Engineer: The target is a short-chain dehydrogenase from Pseudomonas, possibly just one domain: MGDVIALEGCQVVQPCEPQMDELTHVLLLEVLTSLVQMRDQETDALRHANLASVTSSLGSIISRHEPQEGA

The starting nanobody, numbered sequentially along its chain: EVQLVESGGGLVQPGGSLRLSCAASGYTFSDYAYGWYRQAPGKGREFVAAIYSSGSAVYADSVKGRFTISRDNSKNTVYLQMNSLRAEDTAVYYCAAFDFSDDVPIYWGQGTQVTVSS

Predicted structure:
């Protein structure tokens, strides 16, 4: 009886990381598309570099939060 | 490097159906996410739907429940099944491919016209 560790039903439940909801995901795709167009039209080197950094970061965020199968 | 060719547009009555196709050519069709956008006369481009390499899809609220995006990796083709069409769906529909790996290039097709008219 000394080894009964009842952790299965008492497991600390980590907060589930929220999945990005579909509306938010769609809005971010629309924002990304607009920013890519602005980047591609920008002729000033500094503004282009800033836009490239923002689009790369947003693309990474979107791809890391792709809708999962069944979710 | 990615080339996209849309087809399947045309004239259809309200309540009707159409299926758009987007044939992709390039080295890594299965690695890209694909989407459909549309542009009505005098309006800006509007997101319609996207499908990821996993097969998961997202839809704009205006088309959800009526449109279905799908992909067939064996044919390098993305589809948009459009049901219960309305006059408001009249637009040029563009296929897009998203490369999320680095600079986030977006590749566009030439567009196909969809007209919903009685």
């Amino acid at each position: 009886m000394g080894d009964v560790i009842a952790l299965e039903g008492c497991q600390v439940v980590q907060p589930c990381e929220p999945q990005m909801d579909e509306l938010t995901h769609v809005l971010l795709l629309e924002v990304l598309t607009s920013l890519v167009q602005m980047r591609d039209q920008e002729t000033d080197a500094l503004r282009h570099a800033n836009l490239a950094s923002v689009t790369s970061s947003l693309g990474s965020i979107i791809s890391r939060h792709e809708p999962q199968e069944g979710a | 490097e990615v080339q996209l060719v849309e087809s399947g547009g045309g004239l259809v009555q309200p309540g009707g159906s159409l299926r758009l196709s987007c044939a992709a050519s390039g080295y890594t069709f299965s690695d890209y996410a694909y989407g459909w956008y549309r542009q009505a006369p005098g309006k800006g481009r509007e997101f319609v739907a996207a499908i990821y390499s996993s097969g998961s899809a997202v839809y704009a609220d205006s088309v959800k429940g009526r449109f279905t995006i799908s992909r067939d990796n064996s044919k390098n083709t993305v589809y948009l099944q459009m049901n219960s069409l309305r006059a408001e769906d009249t637009a040029v529909y563009y296929c897009a491919a998203f490369d999320f790996s680095d600079d986030v290039p977006i590749y566009w097709g030439q567009g196909t016209q969809v007209t919903v008219s009685s």

Analyst: All structures and binding outcomes here are computer predictions, not measurements.

Engineer: What do the nanobody mutations Y59N in CDR2, and D102N and I106E in CDR3, do?

Analyst: The variant is predicted to bind far more weakly, with no reliable pose. In the parent, I106 rests against the target's helical residues T33 and V36, a patch that may suit a charge poorly. The other two positions make backbone hydrogen bonds, and none of the three mutations is isolated.

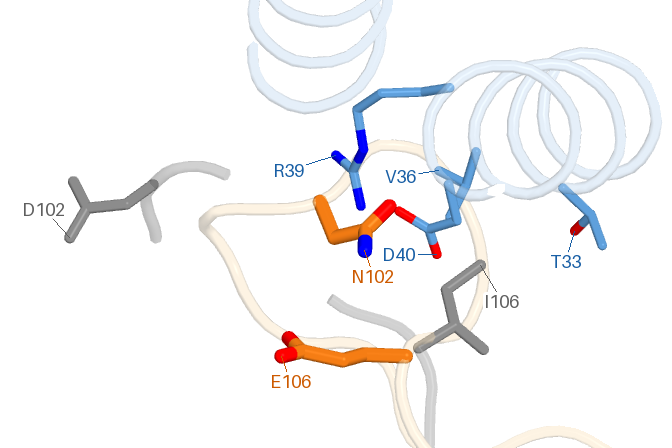
I106E and D102N overlaid on the parent's pose near target T33, V36, R39 and D40, with old side chains gray, new ones orange and target residues blue. In every panel, a dashed line is a polar contact in that particular model; the description keeps to bonds found in a majority of the models.

Engineer: Next, Y52F in CDR2, with D103I and I106L?

Analyst: Predicted binding is weaker, and the placement is uncertain. The parent's Y52 hydrogen-bonds to target H25, and D103 reaches target R39 through a backbone bond. Phenylalanine lacks tyrosine's hydroxyl, which could matter, though either CDR3 mutation might also contribute.

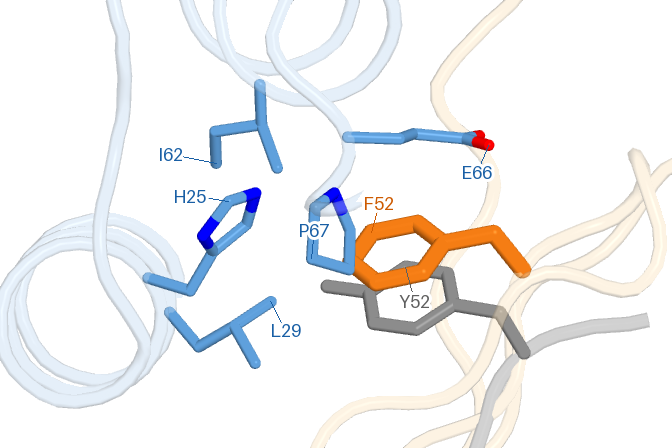
Y52F beside target H25, E66 and P67.

Engineer: How about F98P and D102W, both in CDR3?

Analyst: That pair is predicted to bind much more weakly and has no dependable pose. F98 only grazes target T33, while D102 makes a backbone bond to the target's S56. Proline might distort the loop, or tryptophan might crowd it.

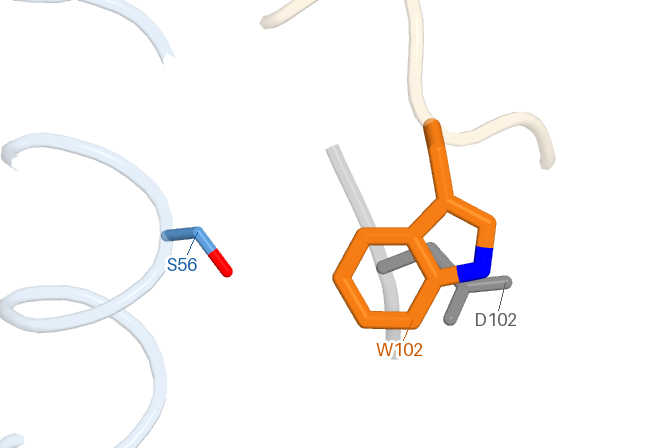
D102W overlaid on the parent's pose near target S56.

Engineer: And Y59R with D102L?

Analyst: Predicted binding hardly changes. R59 keeps the backbone hydrogen bond to target E22, which needs no particular side chain. L102 loses steady contact with the target, so that bond seems dispensable here. The parent stays.

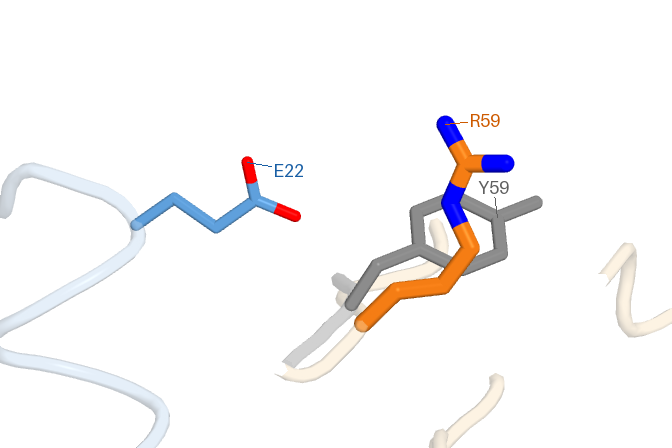
Y59R beside target E22.

Engineer: What about S54N and S56H in CDR2, plus D102Y?

Analyst: This one is predicted to bind more weakly, without a trustworthy pose. The nanobody's S56 hydrogen-bonds to the backbone of target P67, and S54 brushes the same target loop. Larger residues may fit badly there, but D102Y could be responsible too.

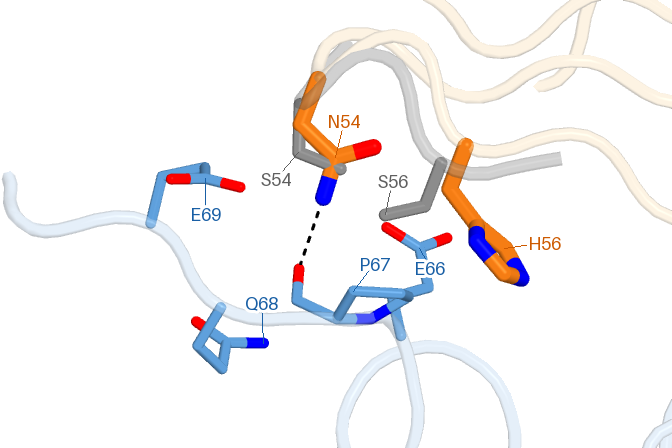
S56H and S54N along the target loop from E66 to E69.

Engineer: What happens with A57R in CDR2 and F98I?

Analyst: The pair is predicted to bind more tightly and becomes the parent. R57 only skims target E22 and P67, and I98 has no steady contact. Elsewhere, framework F47 gains a backbone bond to target E30, while V58 loses its packing against target V26. The mutated residues' own contacts don't explain the gain.

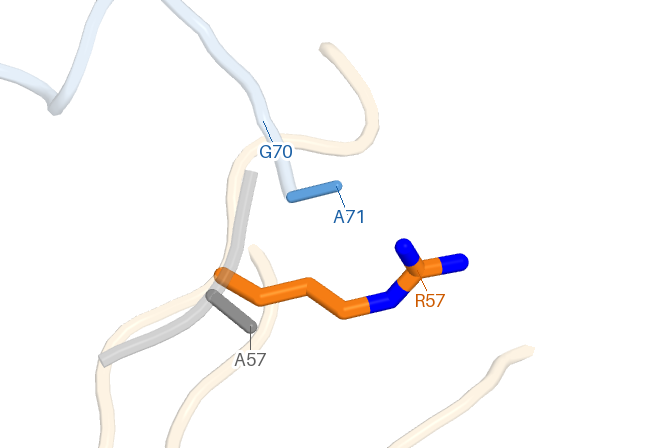
A57R with target G70 and A71.

Engineer: On that parent, Y52R, Y59F and I106V?

Analyst: Much weaker binding is predicted, and no pose is convincing. The mutations involve the parent's bonds to target H25 and E22 and its packing against target T33 and V36. Which one matters is unclear.

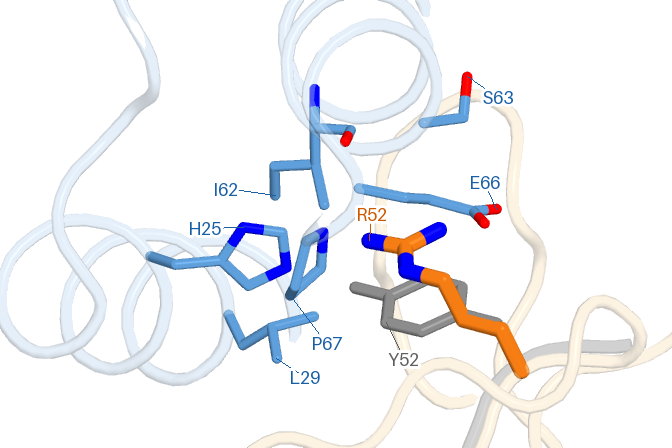
Y52R overlaid on the parent's pose near target H25, I62, S63 and E66.

Engineer: And Y52R and I106V with P105E in CDR3?

Analyst: That combination is predicted to bind more tightly, so it is carried forward. R52 retains a hydrogen bond to target H25, adds bonds to the backbone of target I62 and S63, and forms a salt bridge with target E66. Arginine's long, positive side chain can serve several acceptors at once. Where proline barely reached target R39, E105 forms a salt bridge, albeit near the target's like-charged D40. V106 preserves the old packing. Since two of these mutations also appear in the previous round, their value evidently depends on their partners.

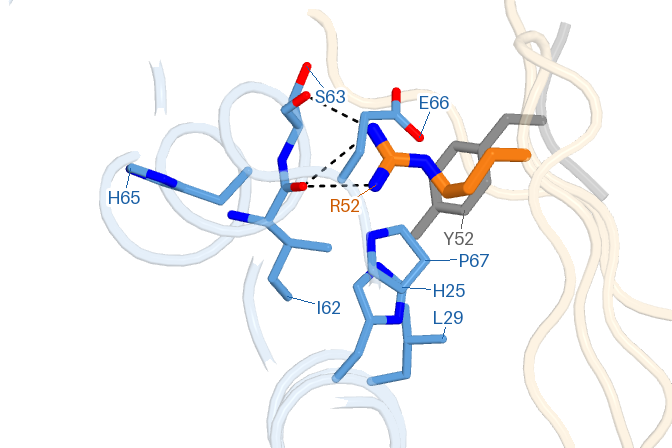
Y52R among target H25, I62, S63 and E66.

Engineer: What follows from R52Y, S54Q and S56V?

Analyst: The variant is predicted to bind far more weakly. Y52 still bonds to target H25 but loses the salt bridge and backbone bonds. Both nanobody serines hydrogen-bond to target E66 in the parent, and neither replacement does. Dismantling this polar network is the likely cost, along with V106 and framework W108 losing their packing against target T33.

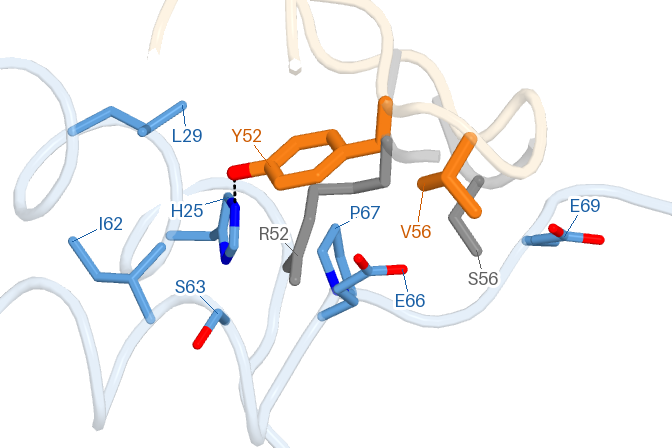
R52Y and S56V near target H25, E66, P67 and E69.

Engineer: Y32L in CDR1, together with Y59F?

Analyst: Predicted binding is about level with the parent, which stays. Neither residue at nanobody position 32 has steady target contact, and F59 keeps the backbone bond to target E22. R57 gains a salt bridge to target E69 with no net benefit. So Y59F is tolerated in this setting.

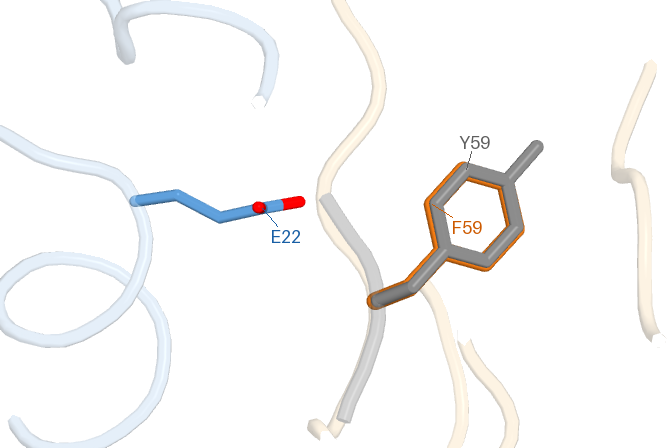
Y59F beside target E22.

Engineer: How do S54L, Y59K and F100A fare?

Analyst: They are predicted to bind much more weakly, with the pose unresolved. The parent's F100, in CDR3, lies against target L32, G59, I62 and S63, a surface alanine is too small to cover. Leucine also cannot replace S54's hydrogen bond to target E66. Either loss is plausible, and Y59K isn't excluded.

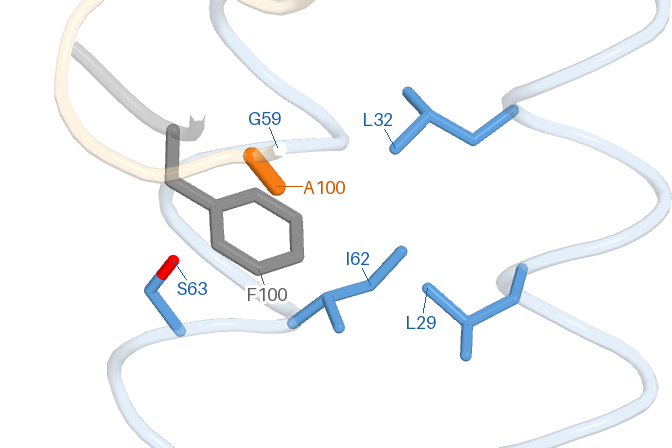
F100A facing target L32, G59, I62 and S63.

Engineer: What about V58I in CDR2 and S101G in CDR3?

Analyst: Tighter binding is predicted, making this the new parent. I58 packs against target E22, H25 and P67 as valine did, but no longer V26. Position 101 has no steady contact before or after. Framework Y37 gains hydrogen bonds to target T33 and the backbone of target L29. A subtle reseating may be responsible, though neither mutation can be credited alone.

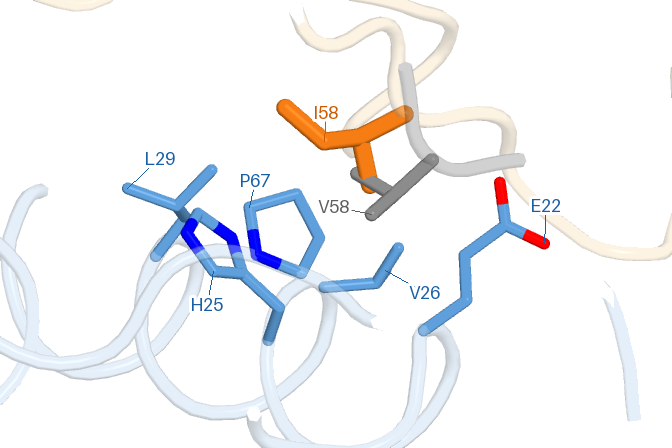
V58I near target E22, H25, V26 and P67.

Engineer: Then I58N and V106F?

Analyst: The variant is predicted to bind more weakly. Locally it adds contacts: N58 hydrogen-bonds to target H25, and F106 extends the packing to target L32. But the nanobody's D31, Y37 and F47 lose bonds to target S63, L29 and E30, respectively. The polar or the bulkier replacement may shift the wider fit.

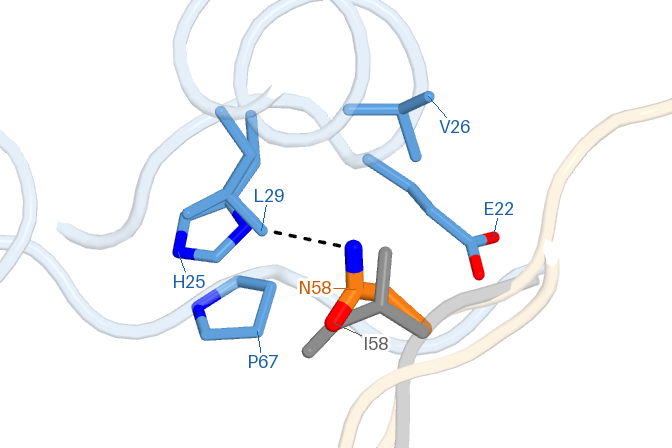
I58N near target E22, H25, V26 and P67.

Engineer: And F100Y with E105D?

Analyst: Predicted binding is far weaker, with no credible pose. Tyrosine would bring a hydroxyl to F100's largely nonpolar site by target L32 and I62. Aspartate keeps the charge but may be too short for E105's salt bridge to target R39. These explanations can't be separated.

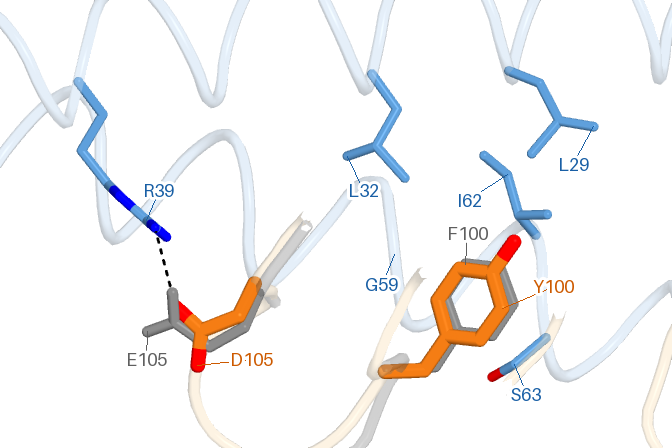
F100Y and E105D with target L32, R39, I62 and S63.

Engineer: What of R52G, Y59H and V106W?

Analyst: This set is predicted to bind far more weakly and cannot be placed with confidence. Glycine removes the side chain linking target H25, I62, S63 and E66. Tryptophan may also overfill V106's spot against target T33 and V36. The share due to Y59H is unknown.

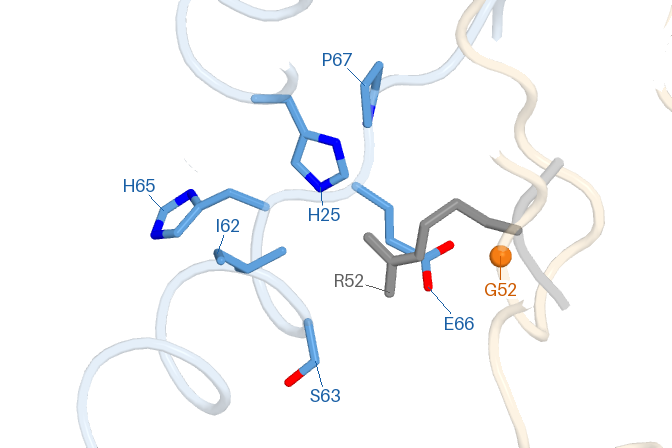
R52G near target H25, I62, S63 and E66.

Engineer: And R52Y, I58V and E105S?

Analyst: Weaker binding is predicted. V58 keeps isoleucine's contacts, but Y52 gives up the salt bridge to target E66 and the backbone bonds, and S105 loses touch with target R39. The nanobody's D31 and Y37 also lose hydrogen bonds. Removing both salt bridges probably contributes.

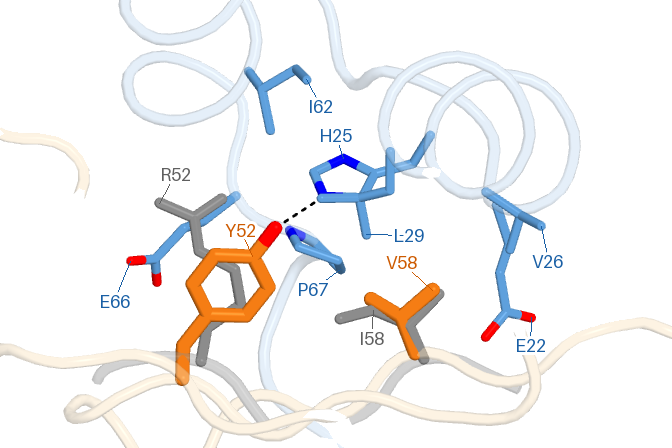
R52Y and I58V near target E22, H25, E66 and P67.

Engineer: Which design comes out best overall?

Analyst: The one carrying Y52R, A57R, V58I, F98I, S101G, P105E and I106V. It has a confidently modelled interface and is predicted to bind far more tightly than the start.

Its sequence: EVQLVESGGGLVQPGGSLRLSCAASGYTFSDYAYGWYRQAPGKGREFVAAIRSSGSRIYADSVKGRFTISRDNSKNTVYLQMNSLRAEDTAVYYCAAIDFGDDVEVYWGQGTQVTVSS

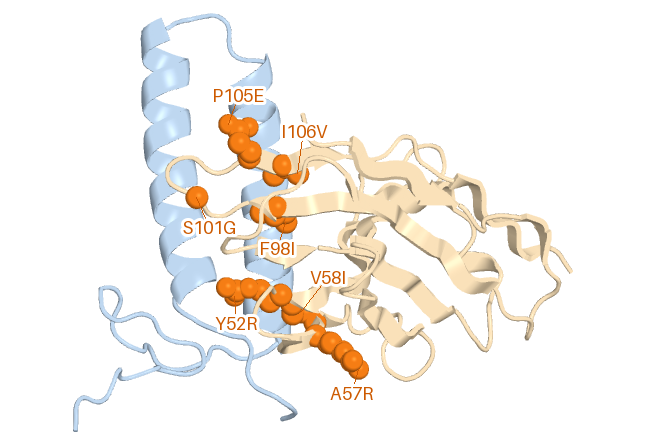
The final complex, target pale blue and nanobody pale orange, with mutated side chains as orange spheres.

Engineer: What does this target want from a binder?

Analyst: The predictions favor polar partners for target H25 and the stretch from I62 to E66: arginine at nanobody position 52 and small hydrogen-bonding serines at 54 and 56. They favor glutamate at 105 opposite target R39, while framework K64 pairs with target E22.

Along the target's helices, they favor nonpolar cover from the nanobody's F47, I58, F100, V104, V106 and W108, with Y37 bonding to target T33. Nanobody position 59 bonds through its backbone and can tolerate arginine or phenylalanine.

They disfavor designs that strip the network around target E66, shrink or add polarity to F100, shorten E105, or put charge or bulk at 106. Each of those comes from combined mutations, so none is established alone.